Client: My target is a DUF4232 domain-containing protein from Pseudonocardiaceae: MLRTTLGALALAGTALTVTACGAGAQAGQSALGAQSAAGADAARTASADTPRCGTGDLDARFGGVLDDGSGQLRIQLEYTNASDHECILRGAPGVDLVGPDDPVHGPTYSVPRVDDGDPGYLLTAGERGIAELTVLPDRSPEAWRPTELVTIPPGQEDPLHIPWSHDFGVLRQDGATHPGTYVHEFKPF

My starting minibinder is: MLSKEEFVERYYPVFKRMAEEGLANKVFDSRGKELKVNSKEDFEKYYEEFLSYYFYYLKEYEER

Computed backbone of the complex, before any changes:
Amino acid sequence: MLRTTLGALALAGTALTVTACGAGAQAGQSALGAQSAAGADAARTASADTPRCGTGDLDARFGGVLDDGSGQLRIQLEYTNASDHECILRGAPGVDLVGPDDPVHGPTYSVPRVDDGDPGYLLTAGERGIAELTVLPDRSPEAWRPTELVTIPPGQEDPLHIPWSHDFGVLRQDGATHPGTYVHEFKPF
Amino acid sequence: MLSKEEFVERYYPVFKRMAEEGLANKVFDSRGKELKVNSKEDFEKYYEEFLSYYFYYLKEYEER
Repeated sequence: MLRTTLGALALAGTALTVTACGAGAQAGQSALGAQSAAGADAARTASADTPRCGTGDLDARFGGVLDDGSGQLRIQLEYTNASDHECILRGAPGVDLVGPDDPVHGPTYSVPRVDDGDPGYLLTAGERGIAELTVLPDRSPEAWRPTELVTIPPGQEDPLHIPWSHDFGVLRQDGATHPGTYVHEFKPF
Repeated sequence: MLSKEEFVERYYPVFKRMAEEGLANKVFDSRGKELKVNSKEDFEKYYEEFLSYYFYYLKEYEER
């Protein structure tokens, strides 16, 4: 069993400390990578102790809607960190579209997530994260129209609620393998 | 931060190119109202929406 070997690897890191007393390691090498360093600063992640964003930290609302000519609509789901502390936003939110009882599918359309395993990012106080909700709209007179979107932040159980303010319905494809309605991982705004 | 005038000069050409490629057939505000953007003046008129909502899409397009 090599659990103590992890401690030995930390001792190998101590040798780097000795090398670091050479000013060159901190040196202008990193200064010449200022463009890289600037990008690294912008992408700076919190320590392992930084918590995930909790439902109580966040406000949720719709952002803009884009028709990109695909036959689907791209709808922004915005989380704002309304707390006074930073938190980690990682993954795709839970999204249910809730509306009238549909005879075939019922009142709740649980939207599947597309999750590429992105590492997440630090959401500082007042900053926004955007999850894109791709929707296959139904504009027929008989369309199923949500009355609200219920969203659960990644890693949380408590929901946020957004009234459905859009004037289009959503084609129900509950359980489809390749639906036209799905939600993406959060990206920084 | 860019001023309104600087933002419009910087990003209206991006939006126009995006729209010419068929990637912005319609844009809507957060309430579902269509924003008619047929000119630089229209883009400037909706500066708040482009700064608040569509900057994400403009950046995404440029990073292609």

How does it sit?

Consultant: All structures and binding outcomes here come from computed models of the complex, not measurements. The binder's Asn25, Lys26 and Phe28 form backbone hydrogen bonds with a target strand at Asp67 and Val65. Its second helix lays Tyr53, Tyr54 and Tyr57 across the target's sheet, over Gly63 to Leu66.

Client: Is Met18Tyr+Phe28Lys tolerated without loss of affinity?

Consultant: No, predicted affinity falls sharply. Met18, in the first helix, only grazes target Leu66, while Phe28, on the binder's strand, rests against target Val65. The variant has no reliable placement. Trading that ring for a charge may hurt, but neither mutation is isolated.

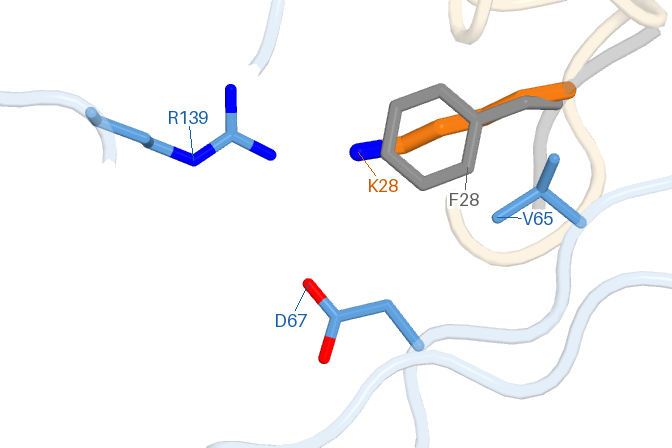
Phe28Lys near target Val65, Asp67 and Arg139, with the old side chain gray, the new one orange and target residues blue. Throughout, dashed lines are the polar contacts of just the one model drawn; the text follows the consensus of the predictions, so the two can differ.

Client: Briefly: Tyr57Glu and binding?

Consultant: Greatly impaired, in the model. Tyr57 lies against target Leu66, Arg74 and Gln76, hydrogen-bonding to Glu132 and the Arg74 backbone. With glutamate, no convincing complex forms, plausibly because the ring is gone and an acid would face Glu132.

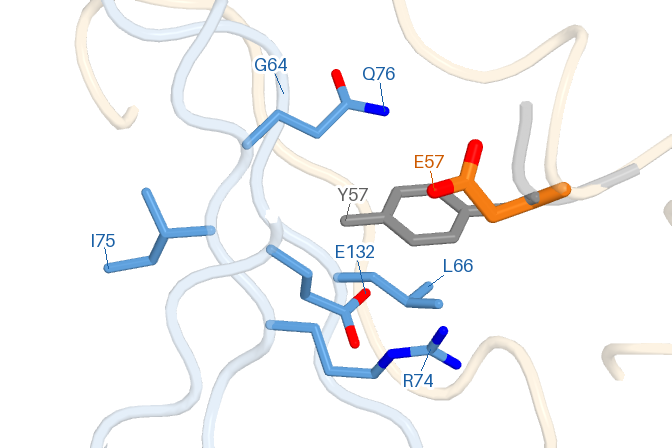
Tyr57Glu laid onto the earlier pose, with target Gly64, Leu66, Arg74, Ile75, Gln76 and Glu132.

Client: Is this binder improved by Lys26Ile?

Consultant: It appears not; predicted binding worsens. This strand position keeps its backbone bond to target Asp67, and binder Phe55 even gains contact with target Phe189. The contacts don't explain the loss, though lysine's charge may suit the acidic neighborhood.

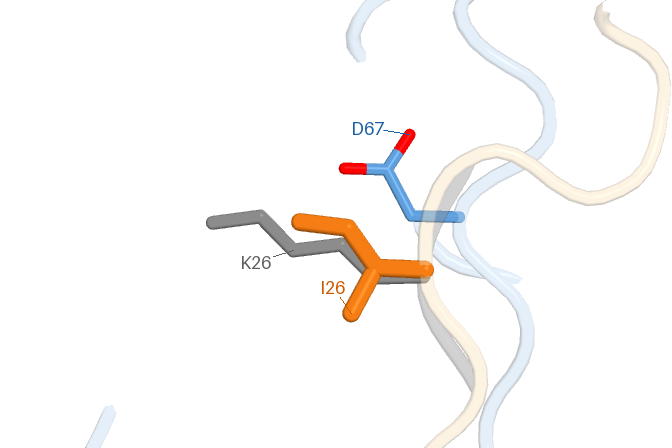
Lys26Ile beside target Asp67.

Client: What would you expect Leu23Phe to do to binding strength, if anything?

Consultant: Probably weaken it greatly, by the prediction. Leu23, in a loop, brushes target Leu66, Asp67 and Asp68. Phenylalanine leaves the binder's position uncertain; perhaps the loop cannot accommodate the ring.

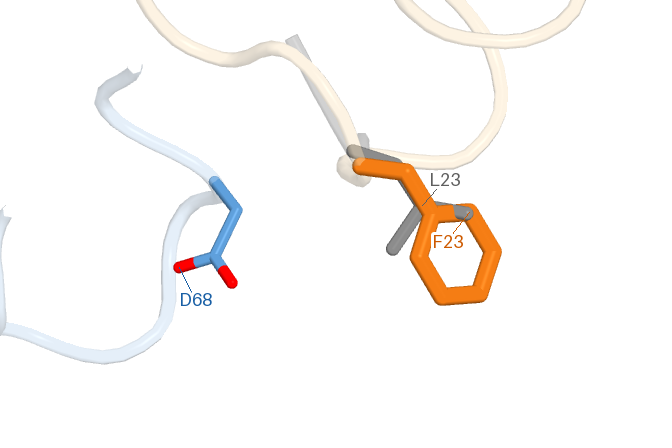
Leu23Phe laid onto the earlier pose, near target Asp68.

Client: Is Ala24Leu+Ser52Gln tolerated?

Consultant: No, much predicted affinity is lost. Loop residue Ala24 skims target Leu66 to Asp68, and the backbone of Ser52, in the second helix, hydrogen-bonds to target Arg128. With both enlarged, no dependable pose emerges. Crowding at either site could be responsible.

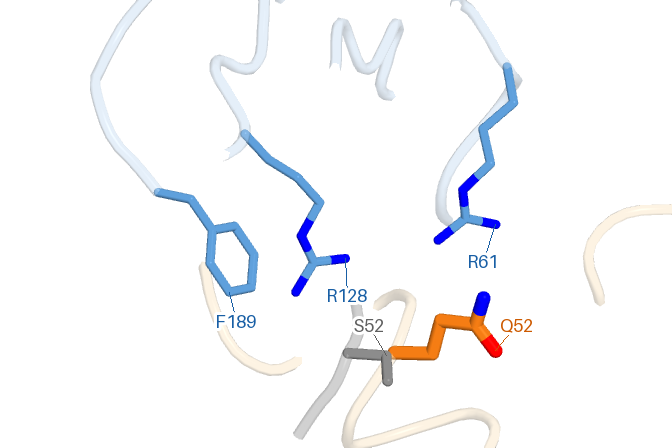
Ser52Gln with target Arg61, Arg128 and Phe189.

Client: In short: Asn25Pro and binding?

Consultant: A large predicted improvement, making this the current lead. Asn25 touches target Asp67 and bonds to its backbone; proline, which has no backbone NH, sits against target Asp68 instead. The binder shifts, bringing Val27 and Tyr53 onto target Leu66, while Phe28 loses its packing against target Val65. I infer that proline stiffens the loop in a favorable shape.

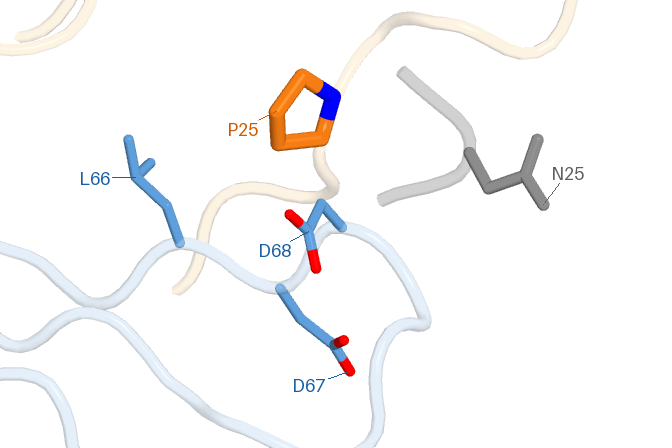
Asn25Pro with target Leu66, Asp67 and Asp68, the old binder laid onto the new pose.

Client: Is the current lead improved by Pro25Lys?

Consultant: It appears not; modelled binding is far worse. Proline's fit against target Asp68 gives way to an uncertain placement. Lysine might seem suited to the nearby aspartates, so loop shape probably matters more here than charge.

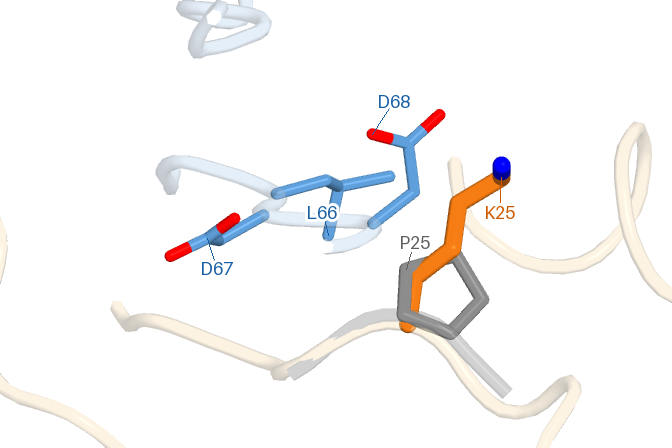
Pro25Lys laid onto the earlier pose, with target Leu66, Asp67 and Asp68.

Client: What should I expect from Gly32Lys+Tyr57Glu?

Consultant: Much weaker predicted binding. Gly32, in a loop, has no lasting target contact, whereas Tyr57 covers target Leu66 and hydrogen-bonds to Glu132. The variant cannot be placed reliably. Tyr57Glu alone does similar damage to the starting design, so it may suffice here.

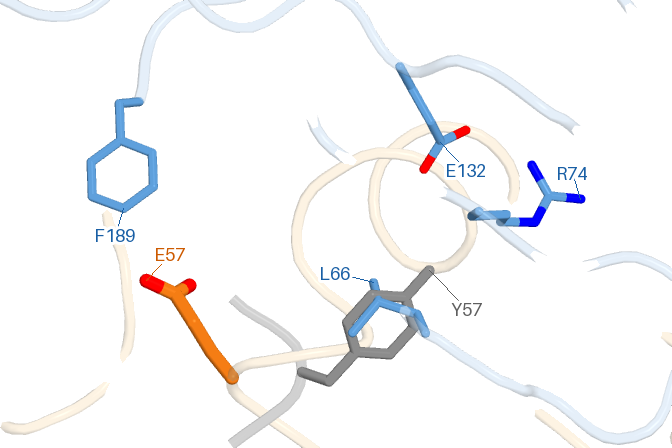
Tyr57Glu with target Leu66, Arg74, Glu132 and Phe189.

Client: Does affinity survive Ser52Asp+Tyr53Ser?

Consultant: No, computed affinity drops steeply. Asp52 settles against target Ile130, which serine only brushes. But Tyr53 covers target Gly63, Gly64, Leu66 and Gln76, while Ser53 scarcely reaches the last two. The binder moves, and Tyr57 loses target Glu132. The missing ring is a likely cause, though this round cannot separate the mutations.

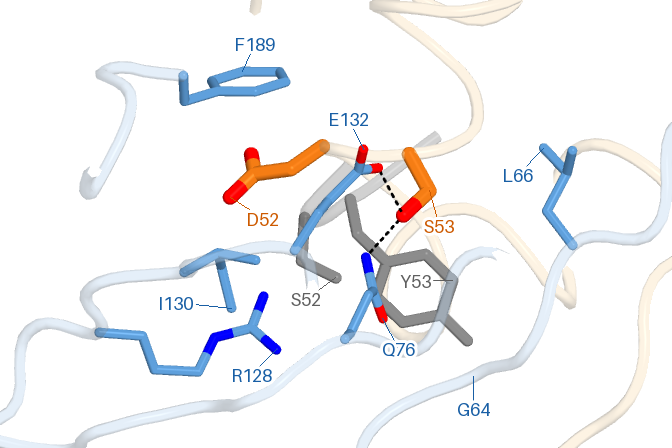
Ser52Asp+Tyr53Ser with target Gly64, Leu66, Gln76, Arg128, Ile130, Glu132 and Phe189.

Client: Briefly: Phe55Leu+Glu63Arg and binding?

Consultant: Predicted to improve it, so both join Pro25 in the current lead. Both are in the second helix. Leu55 meets target Phe189, where Phe55 has no steady contact; binder position 63 stays clear of the target either way. Binder Pro25 gains target Leu66, Phe28 regains target Val65, and Tyr53 trades target Leu66 for a hydrogen bond to Glu78. Leucine's hydrophobic fit is a tempting explanation, but arginine may contribute.

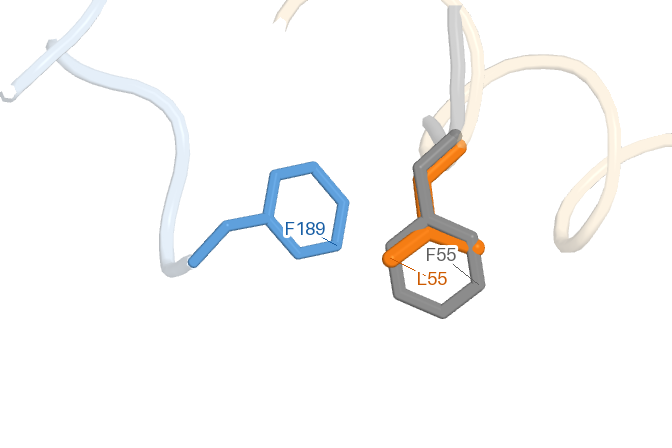
Phe55Leu near target Phe189, the old binder laid onto the new pose.

Client: Is the binder improved by Glu48Tyr?

Consultant: It appears not; predicted binding worsens greatly. Glu48, in the second helix, forms a salt bridge with target Arg128, while tyrosine finds no stable partner. The pose shifts and Leu55 leaves target Phe189, suggesting that the charge pair helps position the helix.

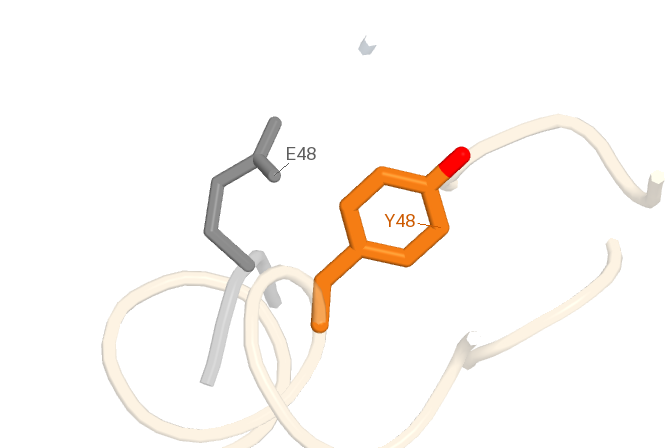
Glu48Tyr, the old binder laid onto the new pose, with no target residue close enough to draw.

Client: What would Tyr53Ser alone do to binding strength?

Consultant: I expect it to weaken binding. Tyr53 spans target Gly63, Gly64, Gln76, Glu78 and Ile130. Serine keeps only the hydrogen bond to the Gly64 backbone, and as the binder shifts, Leu55 loses target Phe189. Glycines leave a flat, open surface that a broad ring probably fills better.

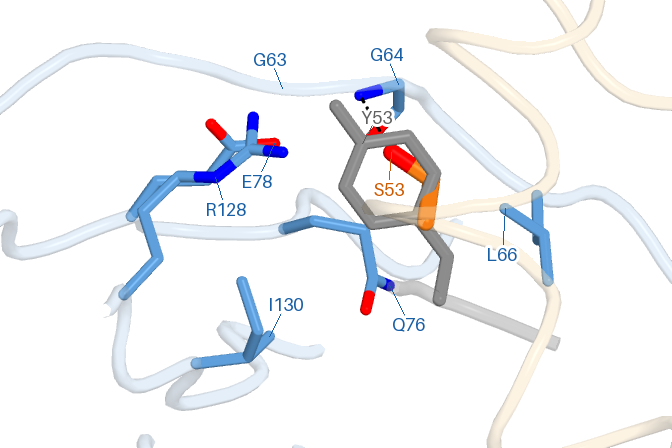
Tyr53Ser with target Gly63, Gly64, Leu66, Gln76, Glu78, Arg128 and Ile130.

Client: Is Ala24Val tolerated without loss of affinity?

Consultant: No, predicted affinity declines. Neither side chain holds a target contact in this pose, yet the binder moves, separating Pro25 from target Leu66 and Tyr53 from target Glu78. The effect looks indirect, perhaps through branched valine reshaping the loop.

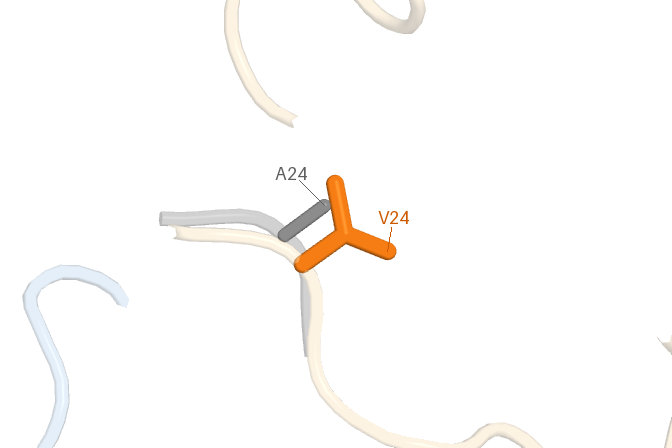
Ala24Val, the old binder laid onto the new pose, with no target residue in drawing range.

Client: In short: Ala24Val+Phe50Gln and binding?

Consultant: Severely impaired, in the prediction. Neither position steadily touches the target before or after, but the pose changes and Tyr53 loses its hydrogen bonds to target Gly64 and Glu78. The loss exceeds that of Ala24Val alone, suggesting Phe50Gln adds damage.

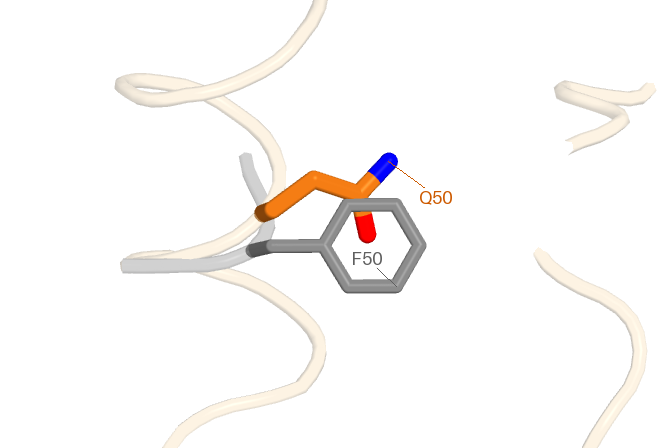
Phe50Gln, the old binder laid onto the new pose, with no target residue near enough to show.

Client: Is the current lead improved by Leu55Gln?

Consultant: Apparently not; computed binding is much weaker. Glutamine loses leucine's contact with target Phe189, the binder shifts, and Tyr53 parts from target Glu78 and Ile130. Since phenylalanine doesn't consistently reach Phe189 either, both shape and nonpolar character seem to matter.

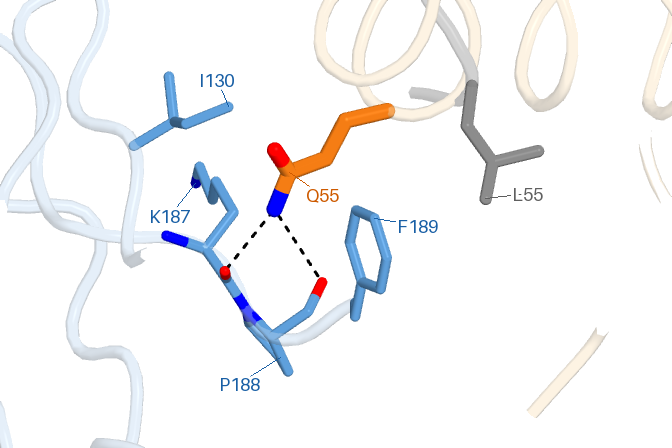
Leu55Gln with target Ile130, Lys187, Pro188 and Phe189.

Client: What would you expect from Phe50Gln by itself?

Consultant: A large drop in predicted binding. Phe50, in the second helix, has no persistent target contact; glutamine grazes target Leu66 and Gln76. In the altered pose, Tyr57 gains bonds to target Asp68 and Arg74, but Tyr53 leaves the target's glycines. Phe50 may support the binder's own fold.

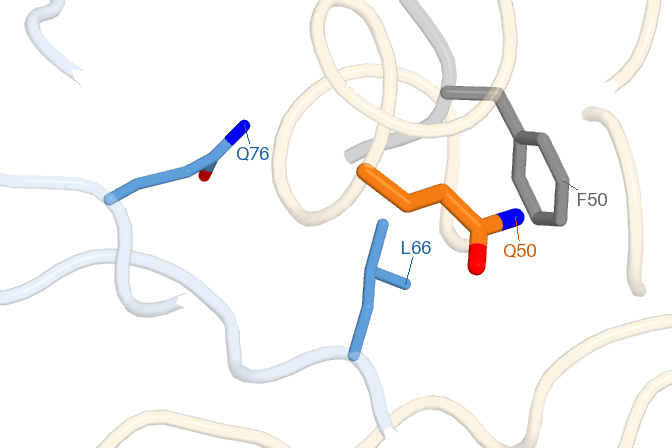
Phe50Gln near target Leu66 and Gln76.

Client: Is Val27Ser tolerated?

Consultant: No, modelled affinity falls. Val27, on the strand, presses against target Leu66, while serine only skims Val65 and Leu66. Binder Pro25 loses Leu66 too; Tyr53 gains it but gives up its bonds to target Gly64 and Glu78. Valine likely suits both the strand and its hydrophobic neighbor.

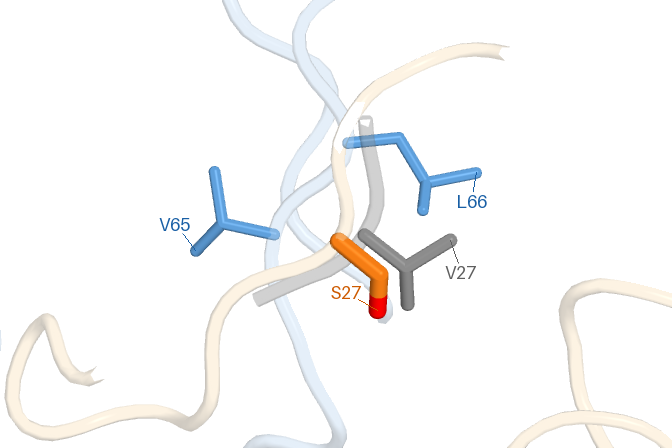
Val27Ser beside target Val65 and Leu66.

Client: Which design comes out best?

Consultant: The one carrying Asn25Pro+Phe55Leu+Glu63Arg, predicted to bind far better than the start, with a confidently modelled interface: MLSKEEFVERYYPVFKRMAEEGLAPKVFDSRGKELKVNSKEDFEKYYEEFLSYYLYYLKEYERR

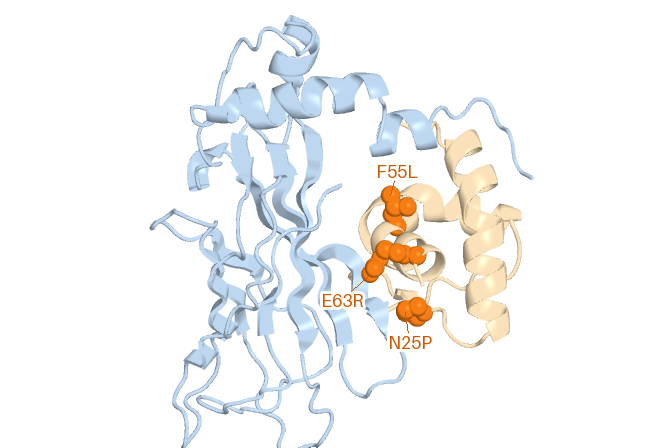
The final complex, target pale blue and binder pale orange, with side chains that differ from the start as orange spheres.

Client: So what does this target want from a binder?

Consultant: The predictions favor a strand that pairs through binder Lys26 and Phe28 with the target's backbone at Asp67 and Val65. Around target Leu66, they favor rigid Pro25, nonpolar Val27 and the ring of Tyr57, which also hydrogen-bonds to target Glu132.

Along the helix, they favor a broad tyrosine at 53 over target Gly63 and Gly64, leucine at 55 against target Phe189, and an acid at 48 opposite target Arg128.

They disfavor an acid at binder position 57, serine at 27 or 53, glutamine at 55, isoleucine at 26 and lysine at 25. Residues with little target contact matter too: the models favor keeping Phe50 and avoiding extra bulk at Leu23 and Ala24.